# Mutating a minibinder against a DUF6881 protein

The target is a DUF6881 domain-containing protein from Micrococcales.

Target sequence: MISYLKVVWHHEFDDEPVFLFSEIEDGWEIRKVEKFRDGRSQYAGPEGSTGDTMLSETPMPSPAEIAEDPQFTLETIDTEDFDLEWRGAGGG

Starting binder sequence: MDIGRALARIYLEELSRGRIRRAIVYQASEDIYYLVLYFDDDSVRVYRFDARTGEASVVDGDVEKASPAAIHFIGQPLLRKMRRAVAELRR

Predicted structure:
Amino acid sequence: MISYLKVVWHHEFDDEPVFLFSEIEDGWEIRKVEKFRDGRSQYAGPEGSTGDTMLSETPMPSPAEIAEDPQFTLETIDTEDFDLEWRGAGGG
Amino acid sequence: MDIGRALARIYLEELSRGRIRRAIVYQASEDIYYLVLYFDDDSVRVYRFDARTGEASVVDGDVEKASPAAIHFIGQPLLRKMRRAVAELRR
């Protein structure tokens, strides 16, 4: 089963992503987009990656685990939302 | 500051003491990082690294533990940077 997730990471750092978008297959991230405070985007997927962005090497945490940490806000998104961000980062 | 390389030096020093079963890295604030090392004998060593000064210290007792989400979203990228630097230094 494929699902999509948007995570907002609430922080004041200058060089860390503020939005993380994931395409998830059976609990594993197969594509990712990171968006930074200045609007710059980077991606990771099966055909490559940009910057320091990398696919998760462990299963994604559950929605409940993400929601328990106030640093993060999660939002379920659909394929079209993810693909917009993916293309904007240069992924396809 | 190359955080991956800084953490890698700590990791390599501790690796000379025993087998490390698991490592966790996370950033606690803009300048403060933690490296948690779990050894095969079930002992744990925690380093607090201050990026402003470049100094690392062993922390005694319990430290705040990062949530599963923080370990995943914040810690995993840092751990990969450290591991890449370890490979470079051992070459």
């Amino acid at each position: 089963m494929i699902s999509y997730l948007k995570v907002v990471w609430h922080h004041e750092f200058d060089d860390e992503p503020v939005f993380l978008f994931s395409e998830i297959e059976d609990g594993w991230e197969i594509r990712k987009v990171e968006k930074f405070r200045d609007g710059r985007s980077q991606y990771a997927g099966p055909e490559g990656s940009t910057g320091d962005t990398m696919l998760s090497e462990t299963p994604m945490p559950s929605p409940a685990e993400i929601a328990e940490d106030p640093q993060f806000t999660l939002e379920t998104i659909d394929t079209e939302d993810f693909d917009l961000e993916w293309r904007g980062a240069g992924g396809g | 500051m190359d955080i991956g390389r800084a953490l890698a030096r700590i990791y390599l020093e501790e690796l000379s003491r025993g087998r490390i079963r698991r490592a966790i890295v996370y950033q606690a604030s803009e300048d403060i990082y933690y490296l948690v090392l779990y050894f095969d004998d079930d002992s744990v060593r925690v380093y607090r690294f201050d990026a402003r000064t470049g100094e690392a210290s062993v922390v005694d007792g319990d430290v705040e533990k990062a949530s599963p989400a923080a370990i995943h979203f914040i810690g995993q990228p840092l751990l990969r940077k450290m591991r890449r630097a370890v490979a470079e230094l051992r070459r």

All structures and binding outcomes here are computer predictions, not measurements.

## F73G/P77Y

For predicted binding, is the F73G/P77Y binder variant an upgrade or a downgrade?

Prediction: A large downgrade. Both positions lie in the binder's second helix, where F73 contacts target V7, M60, P61, I66 and F72, while P77 has no steady partner. The variant finds no reliable pose. Losing the ring from that hydrophobic patch is a plausible cause, but the mutations are not separated.

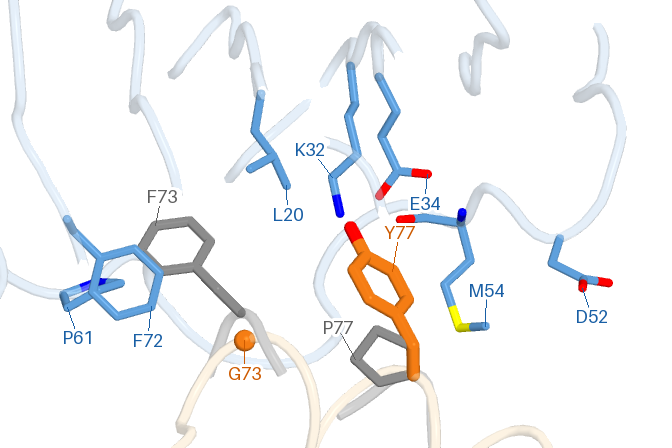
F73G/P77Y laid onto the parent's pose near target L20, M54 and F72, with old side chains gray, new ones orange and target residues blue. Here and below, any dashes link polar atoms that lie close in one sampled model; only those that persist from model to model count as bonds in the text.

## F73W

Is F73W predicted to be a stronger binder, a weaker binder, or no different?

Prediction: Much weaker. Tryptophan keeps the aromatic character but adds bulk, and the model cannot place the binder confidently. The larger ring may not fit the hydrophobic patch in this sequence context.

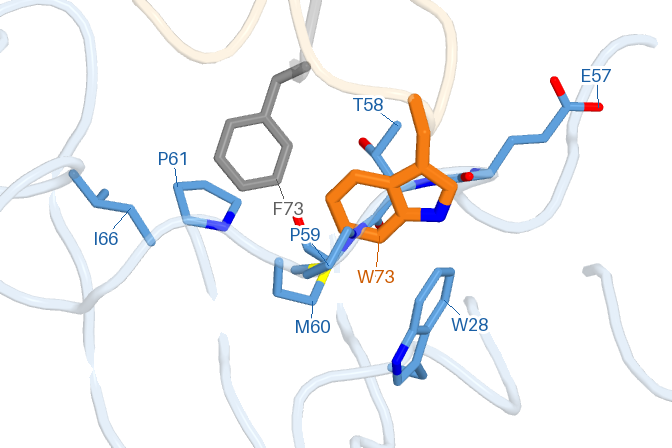
F73W laid onto the parent's pose near target M60, P61 and I66.

## S67D

Does S67D leave predicted binding unchanged?

Prediction: No, it goes down. S67, in the loop before the second helix, hydrogen-bonds to target D69. Aspartate leaves the pose uncertain, possibly because the two negative charges repel.

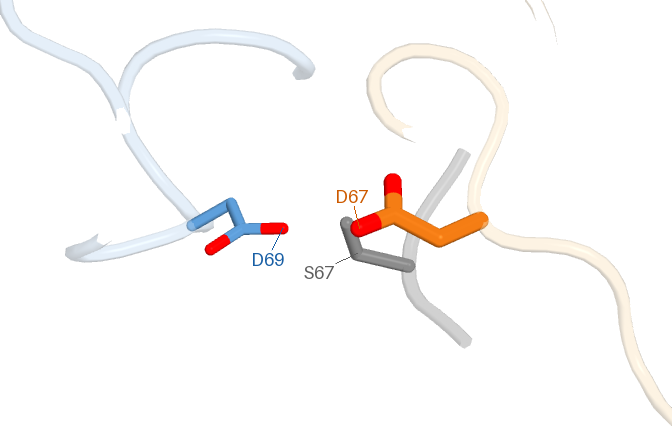
S67D beside target D69.

## A69L

Does A69L show enhanced predicted affinity over the parent sequence?

Prediction: No, greatly diminished. Early in the second helix, A69 nestles against target I66 and F72. Leucine yields no dependable pose, suggesting too little room for a larger side chain.

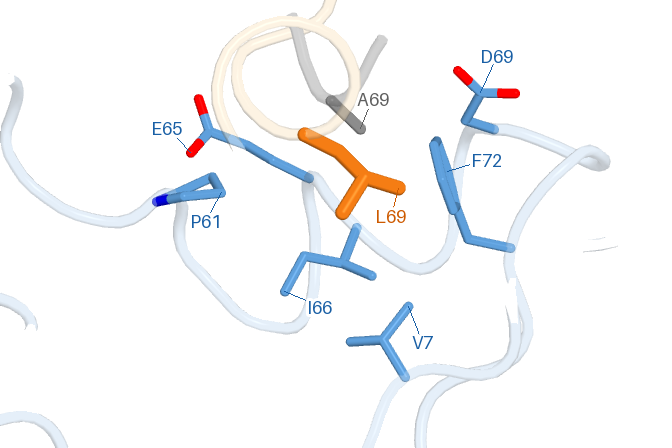
A69L with target I66 and F72.

## H72Q/F73V

Is H72Q/F73V an upgrade or a downgrade in modelled binding?

Prediction: A large downgrade. Binder H72 hydrogen-bonds to target S56 and lies against M60 and P61, while neighboring F73 covers the hydrophobic patch. With both rings gone, docking becomes uncertain, and either loss could be responsible.

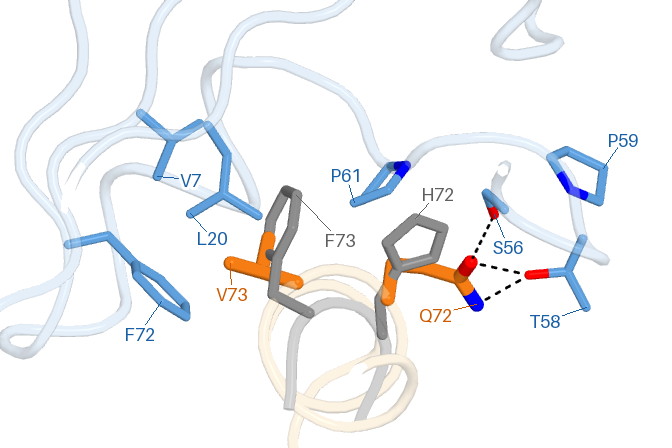
H72Q/F73V with target V7, S56, P61 and F72.

## P68F

Sort P68F by predicted binding: stronger, weaker, or no change.

Prediction: Weaker. P68 rests against target E65 at the start of the second helix, and the variant has no clear pose. Proline often suits a helix's first turn, whereas phenylalanine may be an awkward neighbor for glutamate.

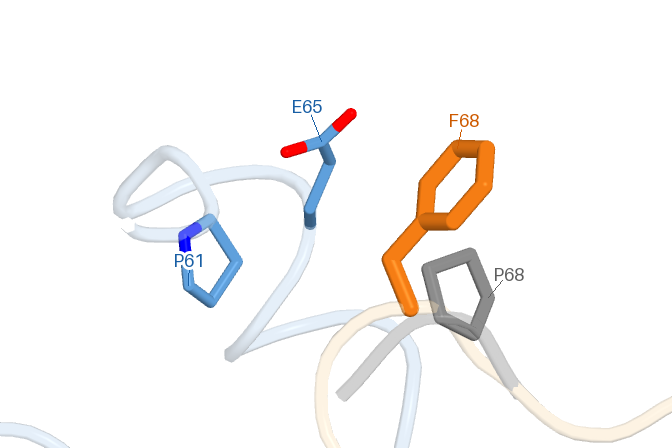
P68F near target P61 and E65.

## P77R

Is computed binding the same after P77R?

Prediction: No, it goes up. Where proline has no steady contact, arginine forms salt bridges with target E16 and E34 and touches P17. Charge pairing probably helps, as may removing a proline from within the helix. P77R is carried into the parent sequence.

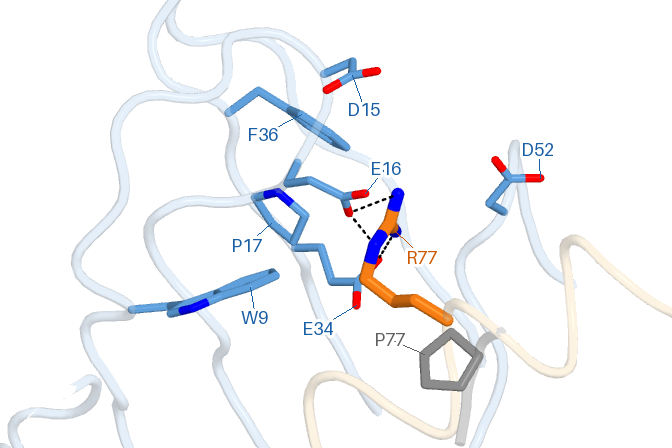
P77R with target E16, P17 and E34.

## Q76R

Is Q76R expected to have higher affinity than its parent?

Prediction: No, far lower. In the second helix, Q76 lies along target M54, S56 and E57 and hydrogen-bonds to the E57 backbone. Arginine gives no trustworthy pose despite the nearby acid, so this site may need glutamine's size and bonding geometry.

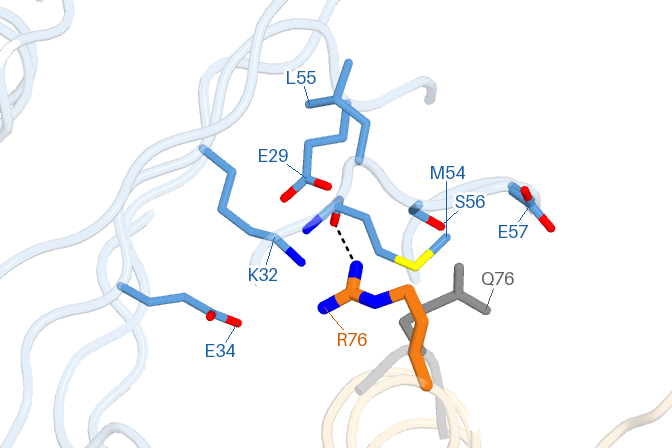
Q76R with target M54, S56 and E57.

## I74V/R77H

Does I74V/R77H upgrade or downgrade predicted binding?

Prediction: A downgrade. Shortening the helix residue I74 keeps contact with target W9 but loses F72. Binder H77 touches target W9 and hydrogen-bonds to E16, but lacks arginine's salt bridges. Either mutation could account for the decline.

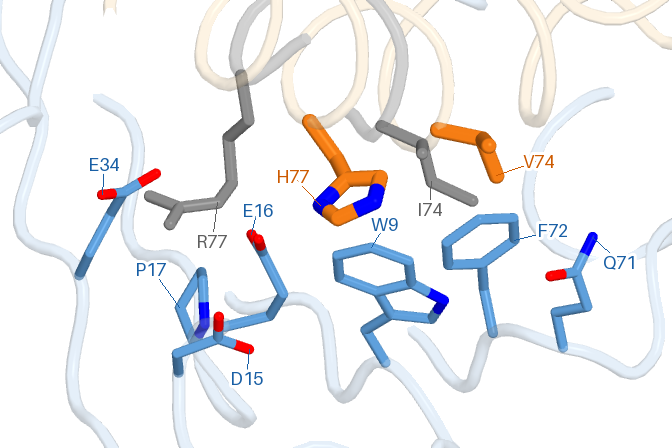
I74V/R77H with target W9, E16, E34 and F72.

## F73W

With R77 in the parent sequence, is F73W a predicted gain, loss, or no change?

Prediction: A gain. Tryptophan retains phenylalanine's contacts with target V7, M60, I66 and F72 and adds L20 and P61. The same mutation fares badly with P77, so arginine's anchoring or a more regular helix may let the larger ring settle. F73W joins the parent sequence.

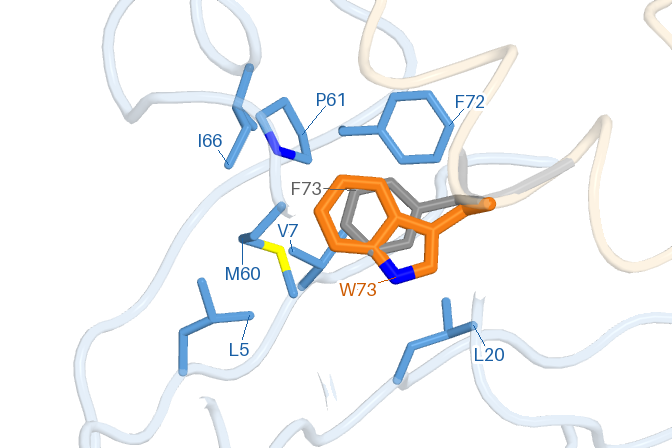
F73W with target V7, L20, M60, P61, I66 and F72.

## A70P/W73F

Does A70P/W73F leave modelled binding unchanged?

Prediction: No, it drops sharply. Binder A70 only grazes target D69, Q71 and F72, while W73 covers the hydrophobic patch. The variant has no reliable pose. Because F73 docks alongside R77 when A70 is present, the proline is the likely cause, perhaps by distorting the helix.

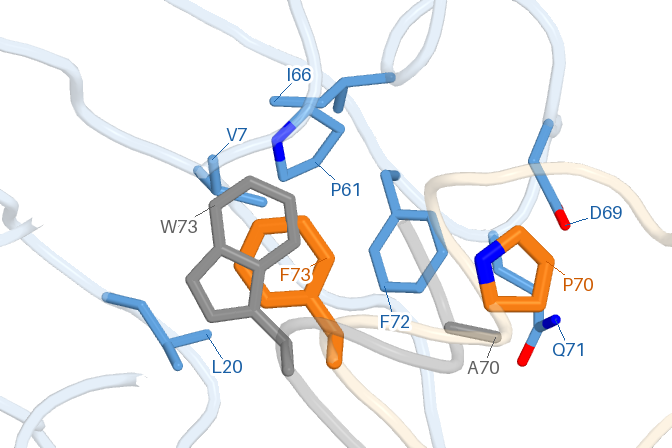
A70P/W73F with target L20, D69, Q71 and F72.

## L79F

Does L79F enhance predicted affinity over the parent sequence?

Prediction: No, it diminishes it. Further along the helix, L79 just brushes target E57. Phenylalanine reaches target M54, but binder H72 and Q76 lose their close fit against target S56, and Q76 loses its backbone hydrogen bond. The new contact seems to unsettle more useful ones.

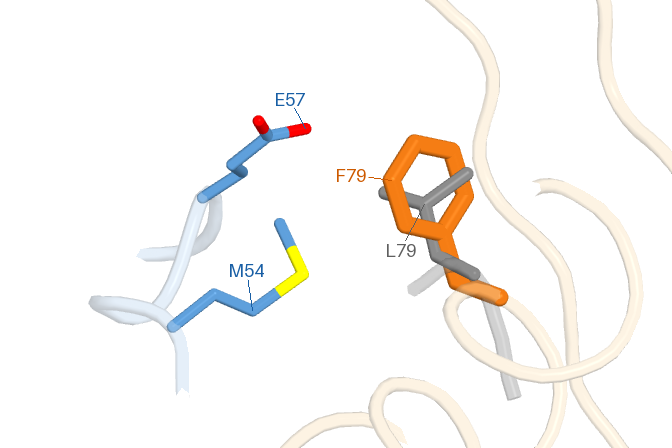
L79F with target M54 and E57.

## A70R

For computed binding, is A70R an upgrade or a downgrade?

Prediction: A large downgrade. Arginine turns alanine's glancing contacts into a salt bridge with target D69, a hydrogen bond to Q71 and packing against F72. These look favorable and do not explain the result.

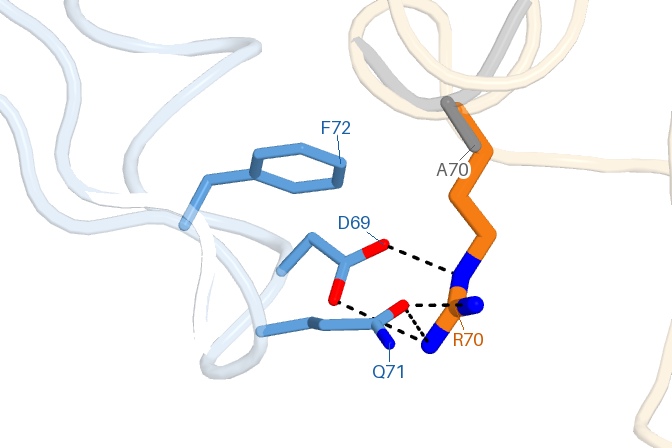
A70R with target D69, Q71 and F72.

## H72S

Which predicted bin fits H72S: stronger binder, weaker binder, or no change?

Prediction: Weaker binder. In the parent, H72 hydrogen-bonds to target S56, T58 and the backbone of T58 and P59, while touching M60 and P61. Serine keeps only P61 and is probably too short to bond along this loop.

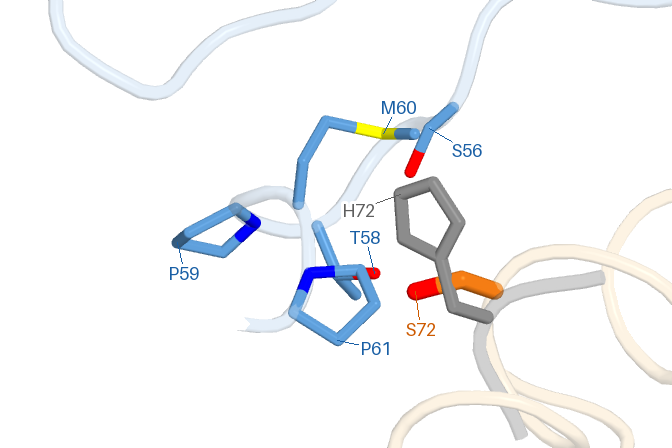
H72S beside target S56, T58, P59, M60 and P61.

## A23Q/I74Y

Is predicted binding unchanged by A23Q/I74Y?

Prediction: No, it goes up. Position 23, in the binder's first strand, has no steady target contact either way. Y74 keeps target W9 and trades F72 for F13 and E16. Aromatic packing is a plausible benefit, though neither mutation is tested alone. Both enter the parent sequence.

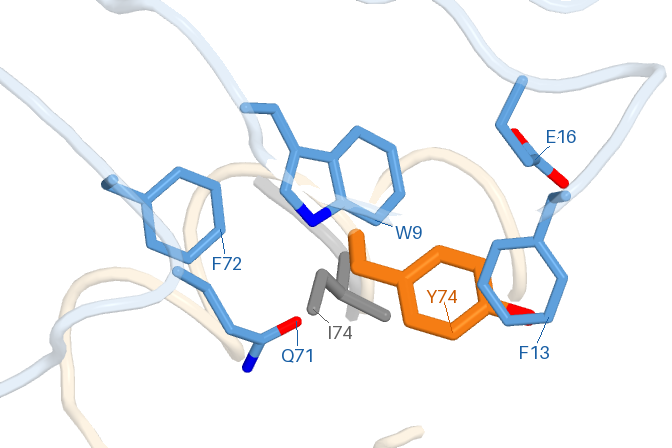
I74Y with target W9, F13, E16 and F72.

## R80Y

Does R80Y have greater modelled affinity than its parent?

Prediction: Yes, enhanced. In the second helix, R80 hydrogen-bonds to target S49 and the G51 backbone and touches D52 and M54. Tyrosine keeps only the latter pair, while binder R22 and R77 gain hydrogen bonds to the target backbone at E57 and D15, respectively. Its broad ring may seat the helix better. The parent sequence takes on R80Y.

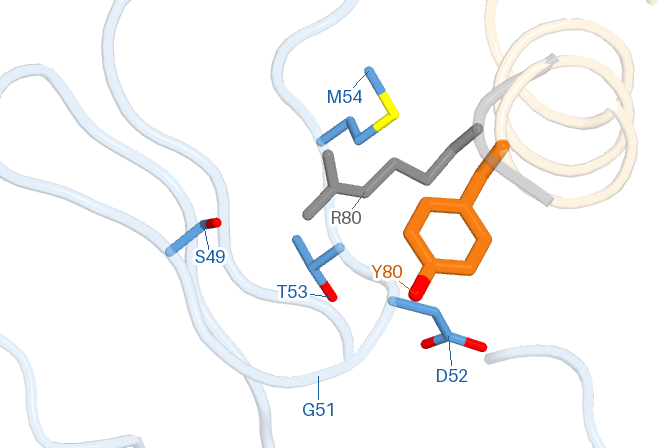
R80Y with target S49, G51, D52 and M54.

## I71A

Is I71A a predicted upgrade or downgrade for binding?

Prediction: A large downgrade. I71 makes only marginal contact with target T58. Alanine loses it, and neighboring binder H72 loses its hydrogen bond to the T58 backbone. So small a contact change hardly explains the drop; isoleucine may help hold the helix in position.

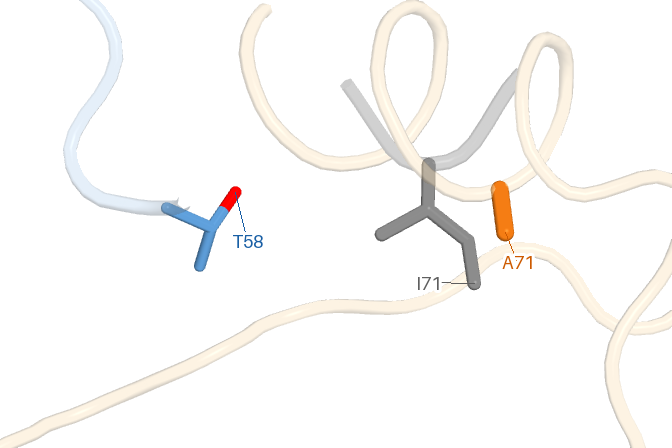
I71A near target T58.

## R77I

Classify R77I as a stronger, weaker or unchanged binder in the model.

Prediction: Weaker. In this parent, R77 forms salt bridges with target E16, E34 and D52, plus backbone hydrogen bonds. Isoleucine retains only nonpolar contacts with target W9 and P17. A new bridge from binder R84 to target D52 apparently cannot compensate.

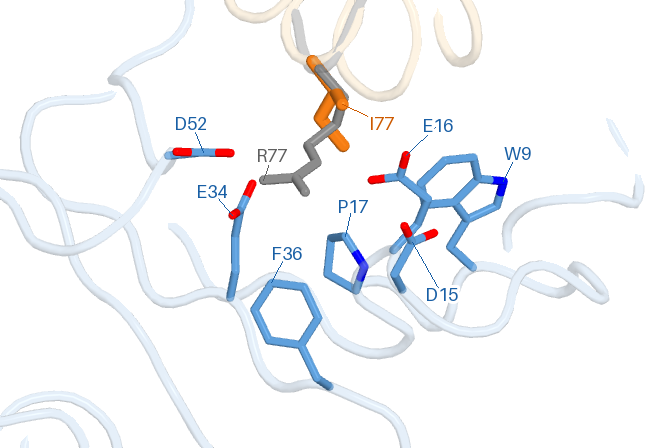
R77I with target W9, E16, P17, E34 and D52.

## Y80H

Does expected binding hold steady with Y80H?

Prediction: No, it goes down. Histidine touches target D52 and M54 just as tyrosine does, but binder R22 and H72 lose backbone hydrogen bonds to target E57 and T58, respectively. The smaller ring may seat the binder differently.

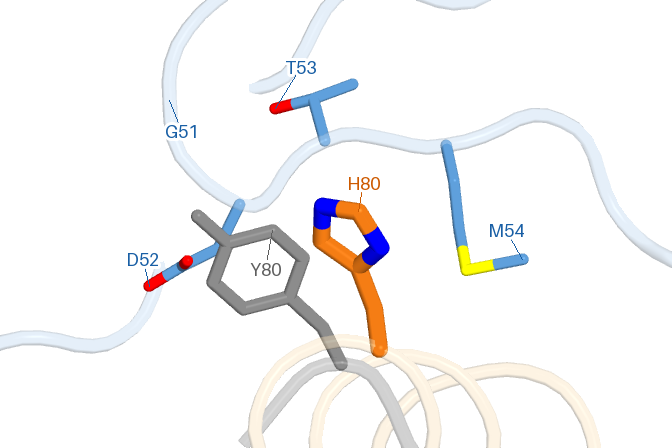
Y80H with target D52 and M54.

## What the target wants from a binder

The best design carries A23Q/F73W/I74Y/P77R/R80Y. It has a confidently modelled interface and far better predicted binding than the start.

Final binder sequence: MDIGRALARIYLEELSRGRIRRQIVYQASEDIYYLVLYFDDDSVRVYRFDARTGEASVVDGDVEKASPAAIHWYGQRLLYKMRRAVAELRR

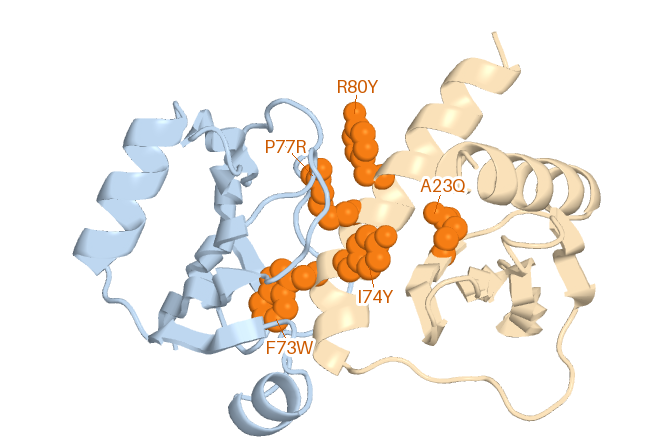
The final complex, with the target pale blue, the binder pale orange and side chains that differ from the start as orange spheres.

The predictions favor an interface carried by the binder's second helix. Position 73 needs an aromatic side chain against target V7, L20, M60, P61, I66 and F72, with tryptophan preferred only once R77 is present. Position 77 wants a long, positive side chain among target E16, E34 and D52. Tyrosine suits position 80 against target D52 and M54, and probably position 74 against W9 and F13.

They also favor keeping H72 and Q76 for hydrogen bonds to the target loop spanning S56 to P59, along with S67, P68, I71 and small residues at 69 and 70. They disfavor a negative charge facing target D69, proline at 70 or 77, and extra bulk at 76 or 79, even where a larger side chain offers a new contact.